# Reading a minibinder's interface with quinol monooxygenase

The starting design is an 82-residue minibinder that lays a helix against its target, quinol monooxygenase, with nearby strand and loop residues adding contacts.

Target sequence: MSDSVVAVVTFRPLPGRGPEVVELLAPIIAGVHEEPGCLLYALNEASDGSFWFVEKWATAADAERHSRSSPALPVLAERLSPLLEGVPVIVQGVAHPLGDPVKGAL

Starting binder: DKDEILRVTAPNPETGREDTAYATMEDDIITISFNGNEYEFDLGAERFRPYLDGEEVTDLNMYDHFVLYYAAYRMAELEAAQ

Modelled complex:
């Protein structure tokens, strides 16, 4: 396995529920950081109140294991869904490192 | 009215196309039609978990988990507002 996987997961909390989402996610994020192959799992918030994760996984197998078998997933889906304005949007792919090899890749 | 149907859509990350889930509720049972299956959630159960053909579903990817749970909670909220 030679290629890492990157992903962006975007979601929007219900109005006023952003702080509750952050509080919920903190221990979940800590747990995901311990999963095999997790190189990046970082929560971001936009000025309009939407959030996104930026993720990097060492191999496709690691990303697949996270997406199907992570013990965080049932907890995340169960507890986060009532706080959201929809189903999170998931985009996953591979990097095209261009330019400076450090600055041009996750 | 027990005939209300909730429609939830989301873009499938594998296909790039929009998937649709339909949720209904009768008594405390929420039924979600999604990907050719009928999943059930029971509001009266100790744990809010999806069931298929009477067995708890434990092998879902992240996208499917969110579609089912989001639809189930939205259906429960819709019914509670009545």
């Amino acid at each position: 396995m030679s290629d890492s996987v990157v992903a962006v997961v975007t979601f929007r909390p219900l109005p006023g529920r952003g702080p509750e989402v952050v509080e919920l996610l903190a221990p979940i994020i800590a747990g995901v950081h311990e999963e095999p192959g997790c190189l990046l799992y970082a929560l971001n918030e936009a000025s309009d109140g939407s959030f996104w994760f930026v993720e990097k996984w060492a191999t496709a197998a690691d990303a697949e294991r996270h997406s199907r078998s992570s013990p965080a997933l049932p907890v995340l889906a169960e507890r986060l869904s009532p706080l959201l304005e929809g189903v999170p949007v998931i985009v996953q792919g591979v990097a095209h490192p261009l330019g400076d090899p450090v600055k041009g890749a996750l | 009215d027990k005939d209300e149907i909730l429609r939830v859509t989301a873009p499938n990350p594998e296909t790039g196309r929009e998937d649709t889930a339909y949720a209904t509720m009768e008594d405390d049972i929420i039924t979600i039609s999604f990907n050719g299956n009928e999943y059930e959630f029971d509001l009266g159960a100790e744990r809010f978990r999806p069931y298929l053909d009477g067995e708890e579903v434990t092998d879902l990817n992240m996208y499917d988990h969110f579609v089912l749970y989001y639809a189930a909670y939205r259906m429960a909220e819709l019914e509670a507002a009545q």

Along the binder's helix, M62, H65, F66, Y69 and Y73 meet the target's helical surface from S67 to P82. Binder V67 and Y70 face the target loop around V87, as does A10 from the first strand. All structures here, and the effects judged from their interfaces, are computed rather than measured. Each round mutates the template, meaning the best design so far, and is compared with it.

## The tyrosine side of the helix and its neighbors

How does Y73H change binding to the target? It leaves predicted binding as is, and the template stays. Binder Y73 hydrogen-bonds to the backbone of target E78 and rests against E78 and P82. Histidine keeps only the P82 contact, suggesting that the hydrogen bond is dispensable.

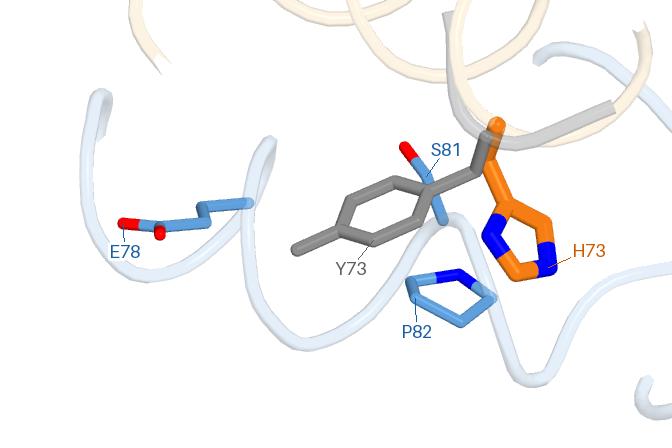
Y73H beside target E78, S81 and P82, with the old side chain gray, the new one orange and target residues blue. The close-ups each come from a single predicted structure, whose polar contacts are dashed; the text goes by what most predictions agree on, which may be fewer bonds.

If you were ordering the H65Y variant, would you expect better or worse binding? Better; predicted binding improves, and Y65 joins the template. The histidine on the binder's helix touches target A77, whereas tyrosine lies against P74. Aromatic rings often stack well on proline, which may explain the gain.

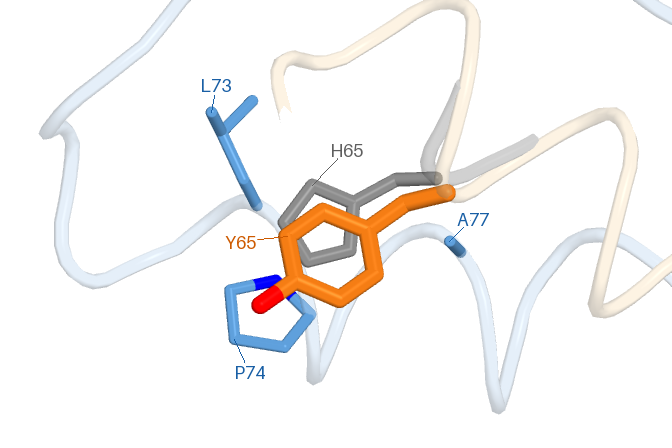
H65Y with target L73, P74 and A77.

Is Y69R likely to make the binder stickier? No, it is predicted to be far less sticky, so Y69 stays. Arginine still touches target A77 and E78, while binder Y65 shifts from P74 to A77 and binder D59 gains a salt bridge with target R68. A flexible chain may cover this helical surface less well than a flat ring.

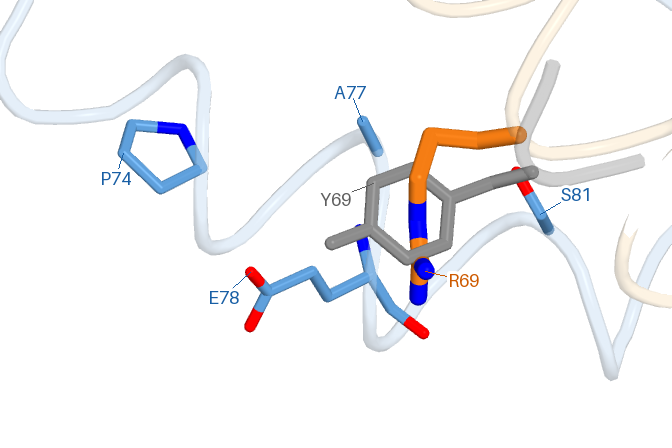
Y69R with target P74, A77, E78 and S81.

Would P11I/M62E bind less well than the template? No, it is predicted to bind better, and both mutations are carried forward. In the binder's first strand, P11 touches target V89, but isoleucine has no lasting partner. On the helix, E62 keeps methionine's backbone hydrogen bond to target S67 and its contacts with L73 and I90, but loses H66 and sits near the like-charged E55. These contacts do not explain the gain, and neither mutation can be credited alone.

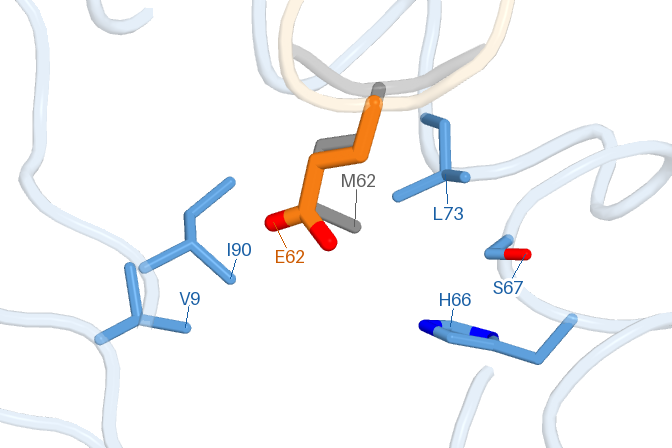
M62E with target V9, H66, S67, L73 and I90.

## Around target E78 and V87

What does A10E/Y73V do to binding? It erodes predicted binding severely, and the pair is dropped. Binder E10 still touches target V87, placing a charge beside a nonpolar side chain. V73 gives up tyrosine's contacts with target E78 and sits against S81 and P82. Elsewhere, binder F48 reaches target E78 and Y70 loses E85. Either mutation could be responsible.

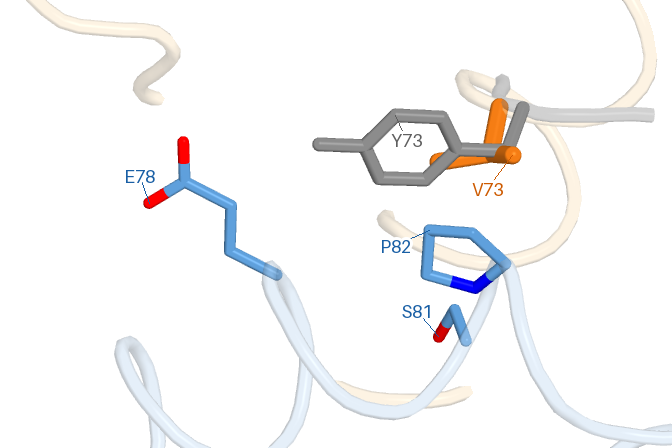
Y73V with target E78, S81 and P82.

Would an R49N variant bind better or worse? Neither; the prediction is about the same, and the template keeps R49. This binder loop arginine forms a salt bridge with target E78, while asparagine makes no consistent contact. The bridge seems to contribute little, as is common for charge pairs exposed to water.

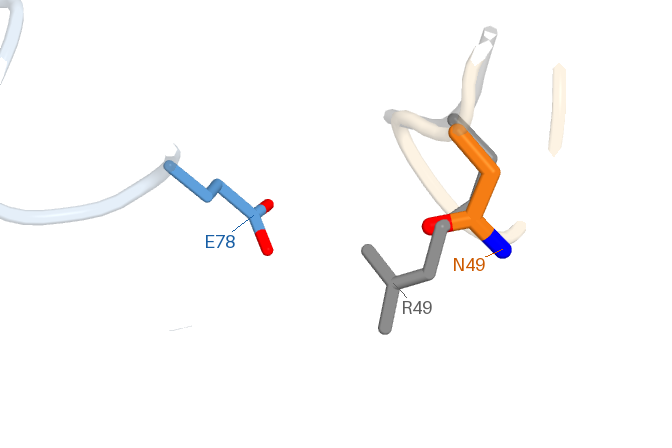
R49N with target E78.

Is A10L/Y73F likely to tighten the binder's grip? No, the predicted grip is far weaker, and neither mutation is kept. The binder docks differently: position 10 moves from target V87 to R68, and position 73 from E78 and P82 to P88. Leucine's bulk might not fit where alanine does, but phenylalanine's missing hydroxyl is not tested separately.

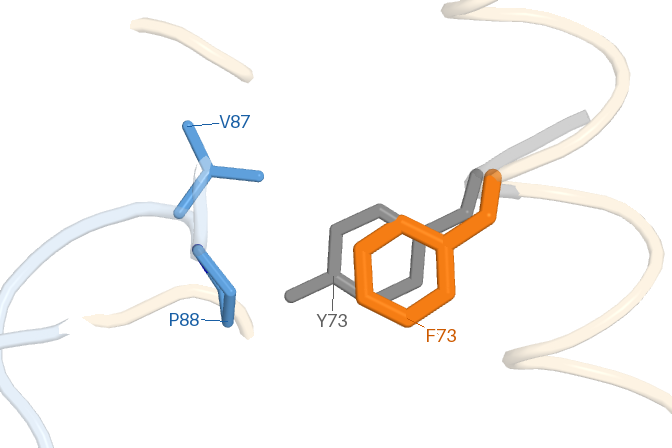
Y73F with target V87 and P88, the old binder overlaid on the new placement.

Would R49A bind less well? No, it is modelled to bind about as well, and the template is unchanged. The salt bridge to target E78 disappears, and binder Y73 no longer leans on that residue. Even a minimal side chain appears adequate at position 49.

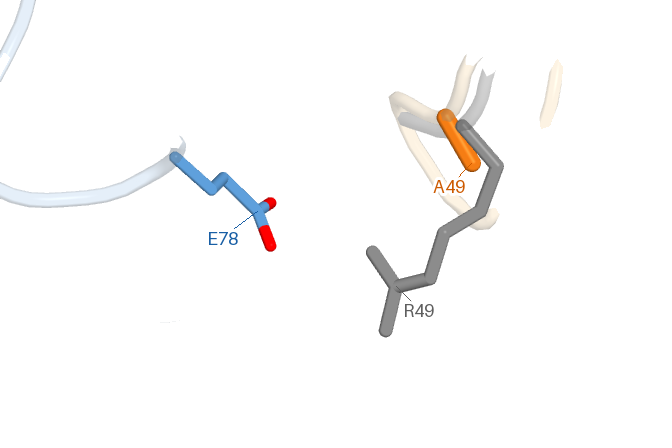
R49A with target E78.

## The start of the helix and the surrounding surface

How does N61D/E62M affect binding? Predicted binding holds level, so N61 and E62 remain. In the binder loop before the helix, aspartate touches target R68 just as asparagine does, without forming a salt bridge. Methionine regains target H66, removes the charge near E55 and keeps the S67, L73 and I90 contacts. Position 62 may accept either long side chain, although the paired mutations could offset each other.

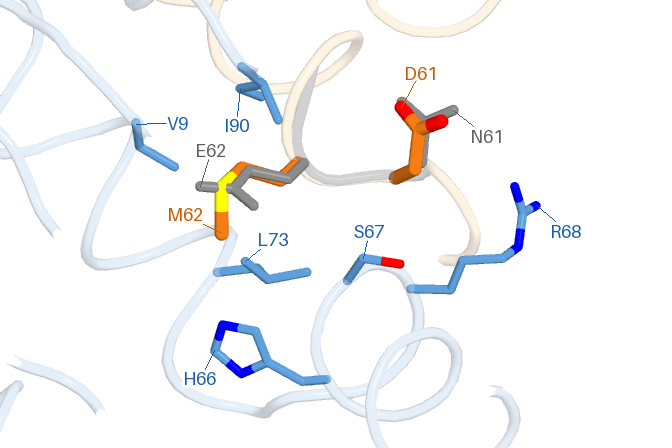
N61D/E62M with target V9, H66, S67, R68, L73 and I90.

Would you expect better or worse binding from L60T? Neither; the computed result is about the same, and L60 stays. Both leucine and threonine in this binder loop only graze target S67 and R68, so the smaller, more polar residue has little to disturb.

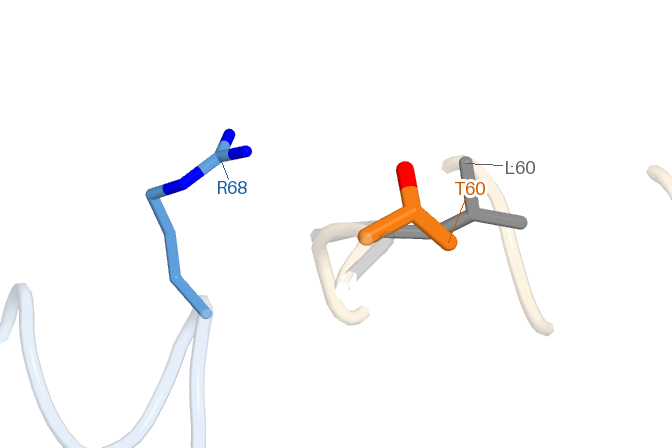
L60T with target R68.

Is E40T likely to make the binder stickier? No, predicted binding is unchanged, and the template keeps E40. Threonine generally suits strands, but neither residue at this spot in the binder's fourth strand has a regular partner on the target.

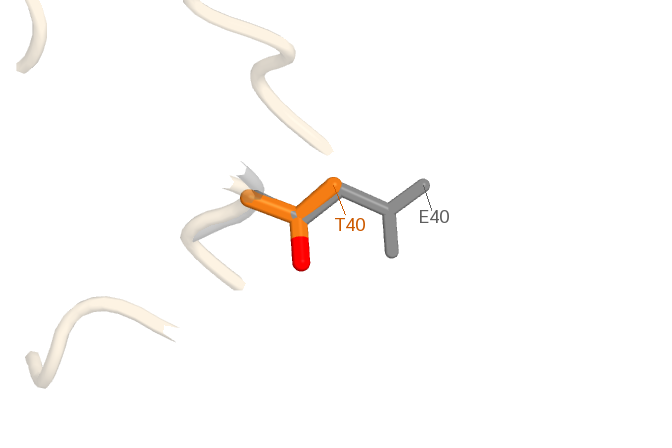
E40T, with no target residue close enough to draw.

Would R49E bind less well than the template? No, about as well in the prediction, and it is not adopted. Glutamate loses the salt bridge and makes no lasting contact, perhaps because the binder loop lets it point away from target E78. Even reversing this charge has no evident cost.

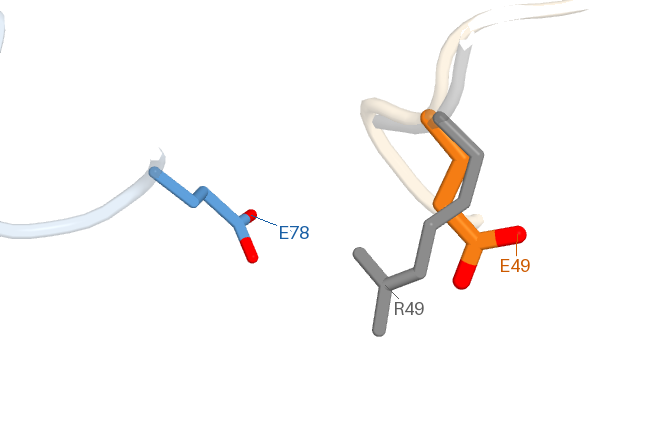
R49E with target E78.

## Along the helix and its flanking loop

How does E62A/V67R change binding? It erodes predicted binding, and the pair is discarded. Binder A62 keeps only target L73, losing I90 and the backbone hydrogen bond to S67. Binder R67 still touches target V87 but brings a charge to a nonpolar contact, and binder Y70 loses target E85. The shortened side chain, the added charge or both may be at fault.

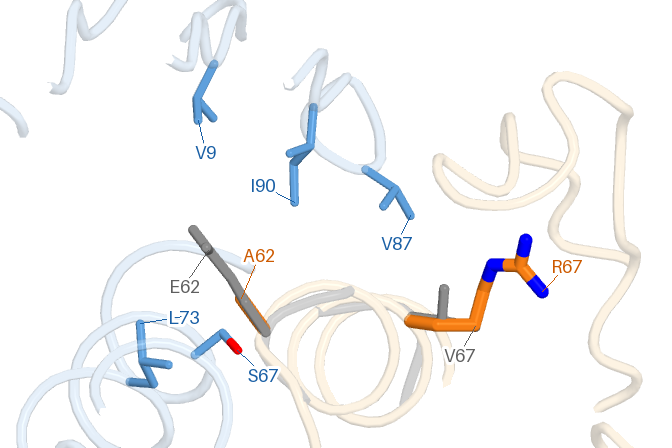
E62A/V67R with target V9, S67, L73, V87 and I90.

Would ordering Y70R get you a better or worse binder? Worse; predicted binding drops sharply, so Y70 stays. This tyrosine nestles against target S81, E85, G86 and V87 and hydrogen-bonds to the G86 backbone. With arginine the binder adopts another orientation, in which R70 touches target R68 and hydrogen-bonds to the S67 backbone. The tyrosine probably anchors the helix to the target loop.

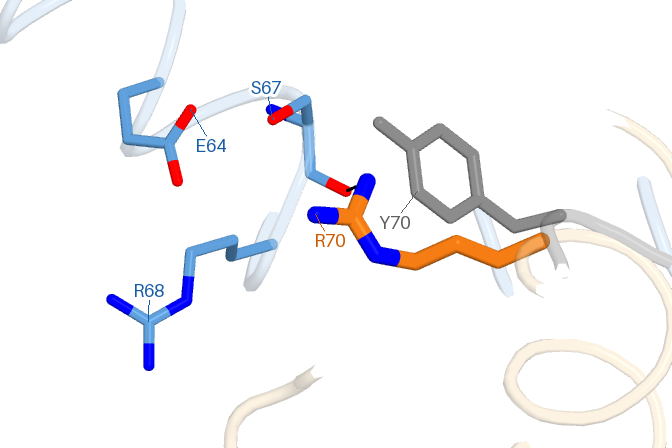
Y70R with target E64, S67 and R68, the old binder overlaid on the new placement.

Is Y69R likely to add stickiness now that the template carries I11 and E62? No, it is again predicted to be far less sticky, and is set aside. Arginine keeps the target A77 and E78 contacts and this time forms a salt bridge with E78. Binder D59 also pairs with target R68, while Y70 loses target E85. The new charge pairs apparently cannot replace the ring.

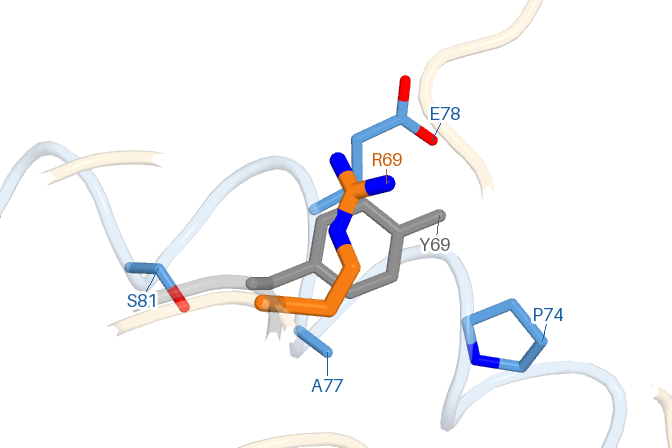
Y69R with target P74, A77, E78 and S81.

Would N61Q/F66V bind less well? Yes, far less well by prediction, and both are dropped. Binder F66 fills a nonpolar patch formed by target L76, A77, L80 and P88, whereas valine reaches only V87 and P88. Binder V67 also loses target V87. Q61 keeps target R68 and adds hydrogen bonds to E64 and S67, and binder D59 and Y70 gain backbone hydrogen bonds to R68 and S81, respectively. Lost nonpolar burial is the likeliest cause, though F66V is not tested alone.

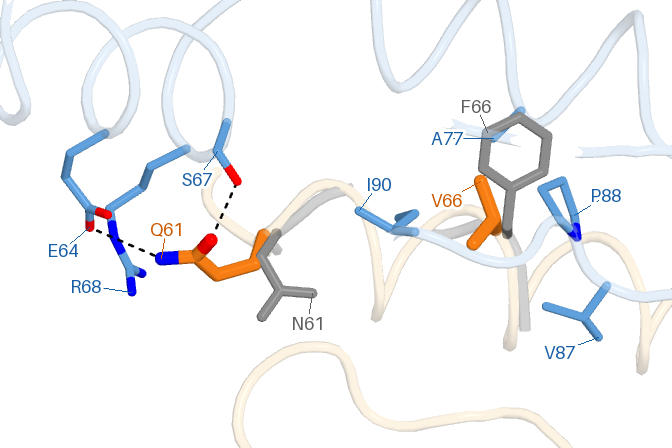
N61Q/F66V with target E64, S67, R68, A77, V87, P88 and I90.

What does Y73H do to binding on the current template? It again leaves predicted binding as is, and Y73 stays. Histidine keeps target P82 and loses E78, while binder D59 gains a backbone hydrogen bond to target R68. A smaller ring against the proline seems sufficient.

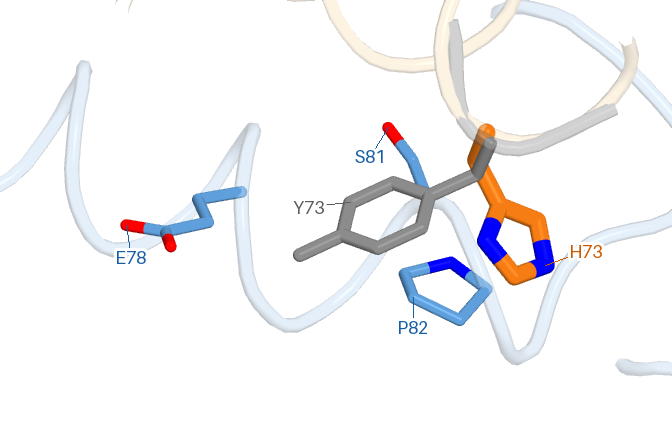
Y73H with target E78, S81 and P82.

Would R49V/Y63Q bind better or worse? Much worse in the prediction, so the template stands. The variant cannot be placed reliably on the target, leaving its contacts unknown. In the template, binder R49 pairs with target E78, and Y63 on the helix only brushes I90. Since other replacements for R49 are tolerated, suspicion falls on Y63Q, perhaps through an effect on the binder's own fold, but this is unproven.

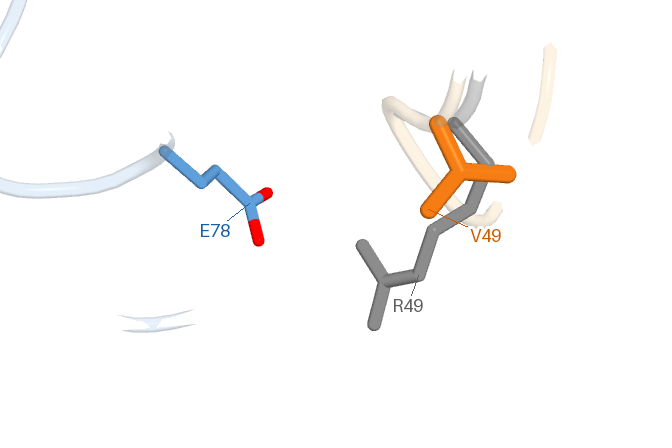
R49V with target E78, the variant overlaid on the earlier design's placement.

## What the target wants from a binder

The best design carries P11I/M62E/H65Y. It is predicted to bind better than the start, with a confidently modelled interface.

Final binder: DKDEILRVTAINPETGREDTAYATMEDDIITISFNGNEYEFDLGAERFRPYLDGEEVTDLNEYDYFVLYYAAYRMAELEAAQ

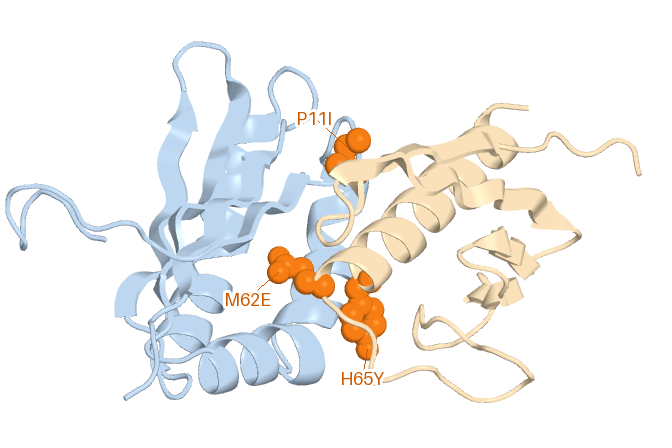
The whole final complex, with the target pale blue, the binder pale orange and side chains that differ from the start as orange spheres.

The predictions favor a binder helix rich in aromatic rings: Y65 against target P74, Y69 across A77 and E78, and Y70 against the E85 to V87 loop. They also appear to favor F66 in the nonpolar patch at target L76 and L80, although that evidence comes from a paired mutation. Binder position 73 accepts tyrosine or histidine against target P82.

More tentatively, they favor a long side chain at binder position 62 that reaches target L73 and I90, small nonpolar residues at 10 and 67 beside target V87, and keeping Y63. Binder positions 40, 49 and 60 tolerate the single substitutions tried. The clearest thing to avoid is replacing Y69 or Y70 with arginine: in these models, added salt bridges and hydrogen bonds do not make up for a lost ring at the heart of the interface.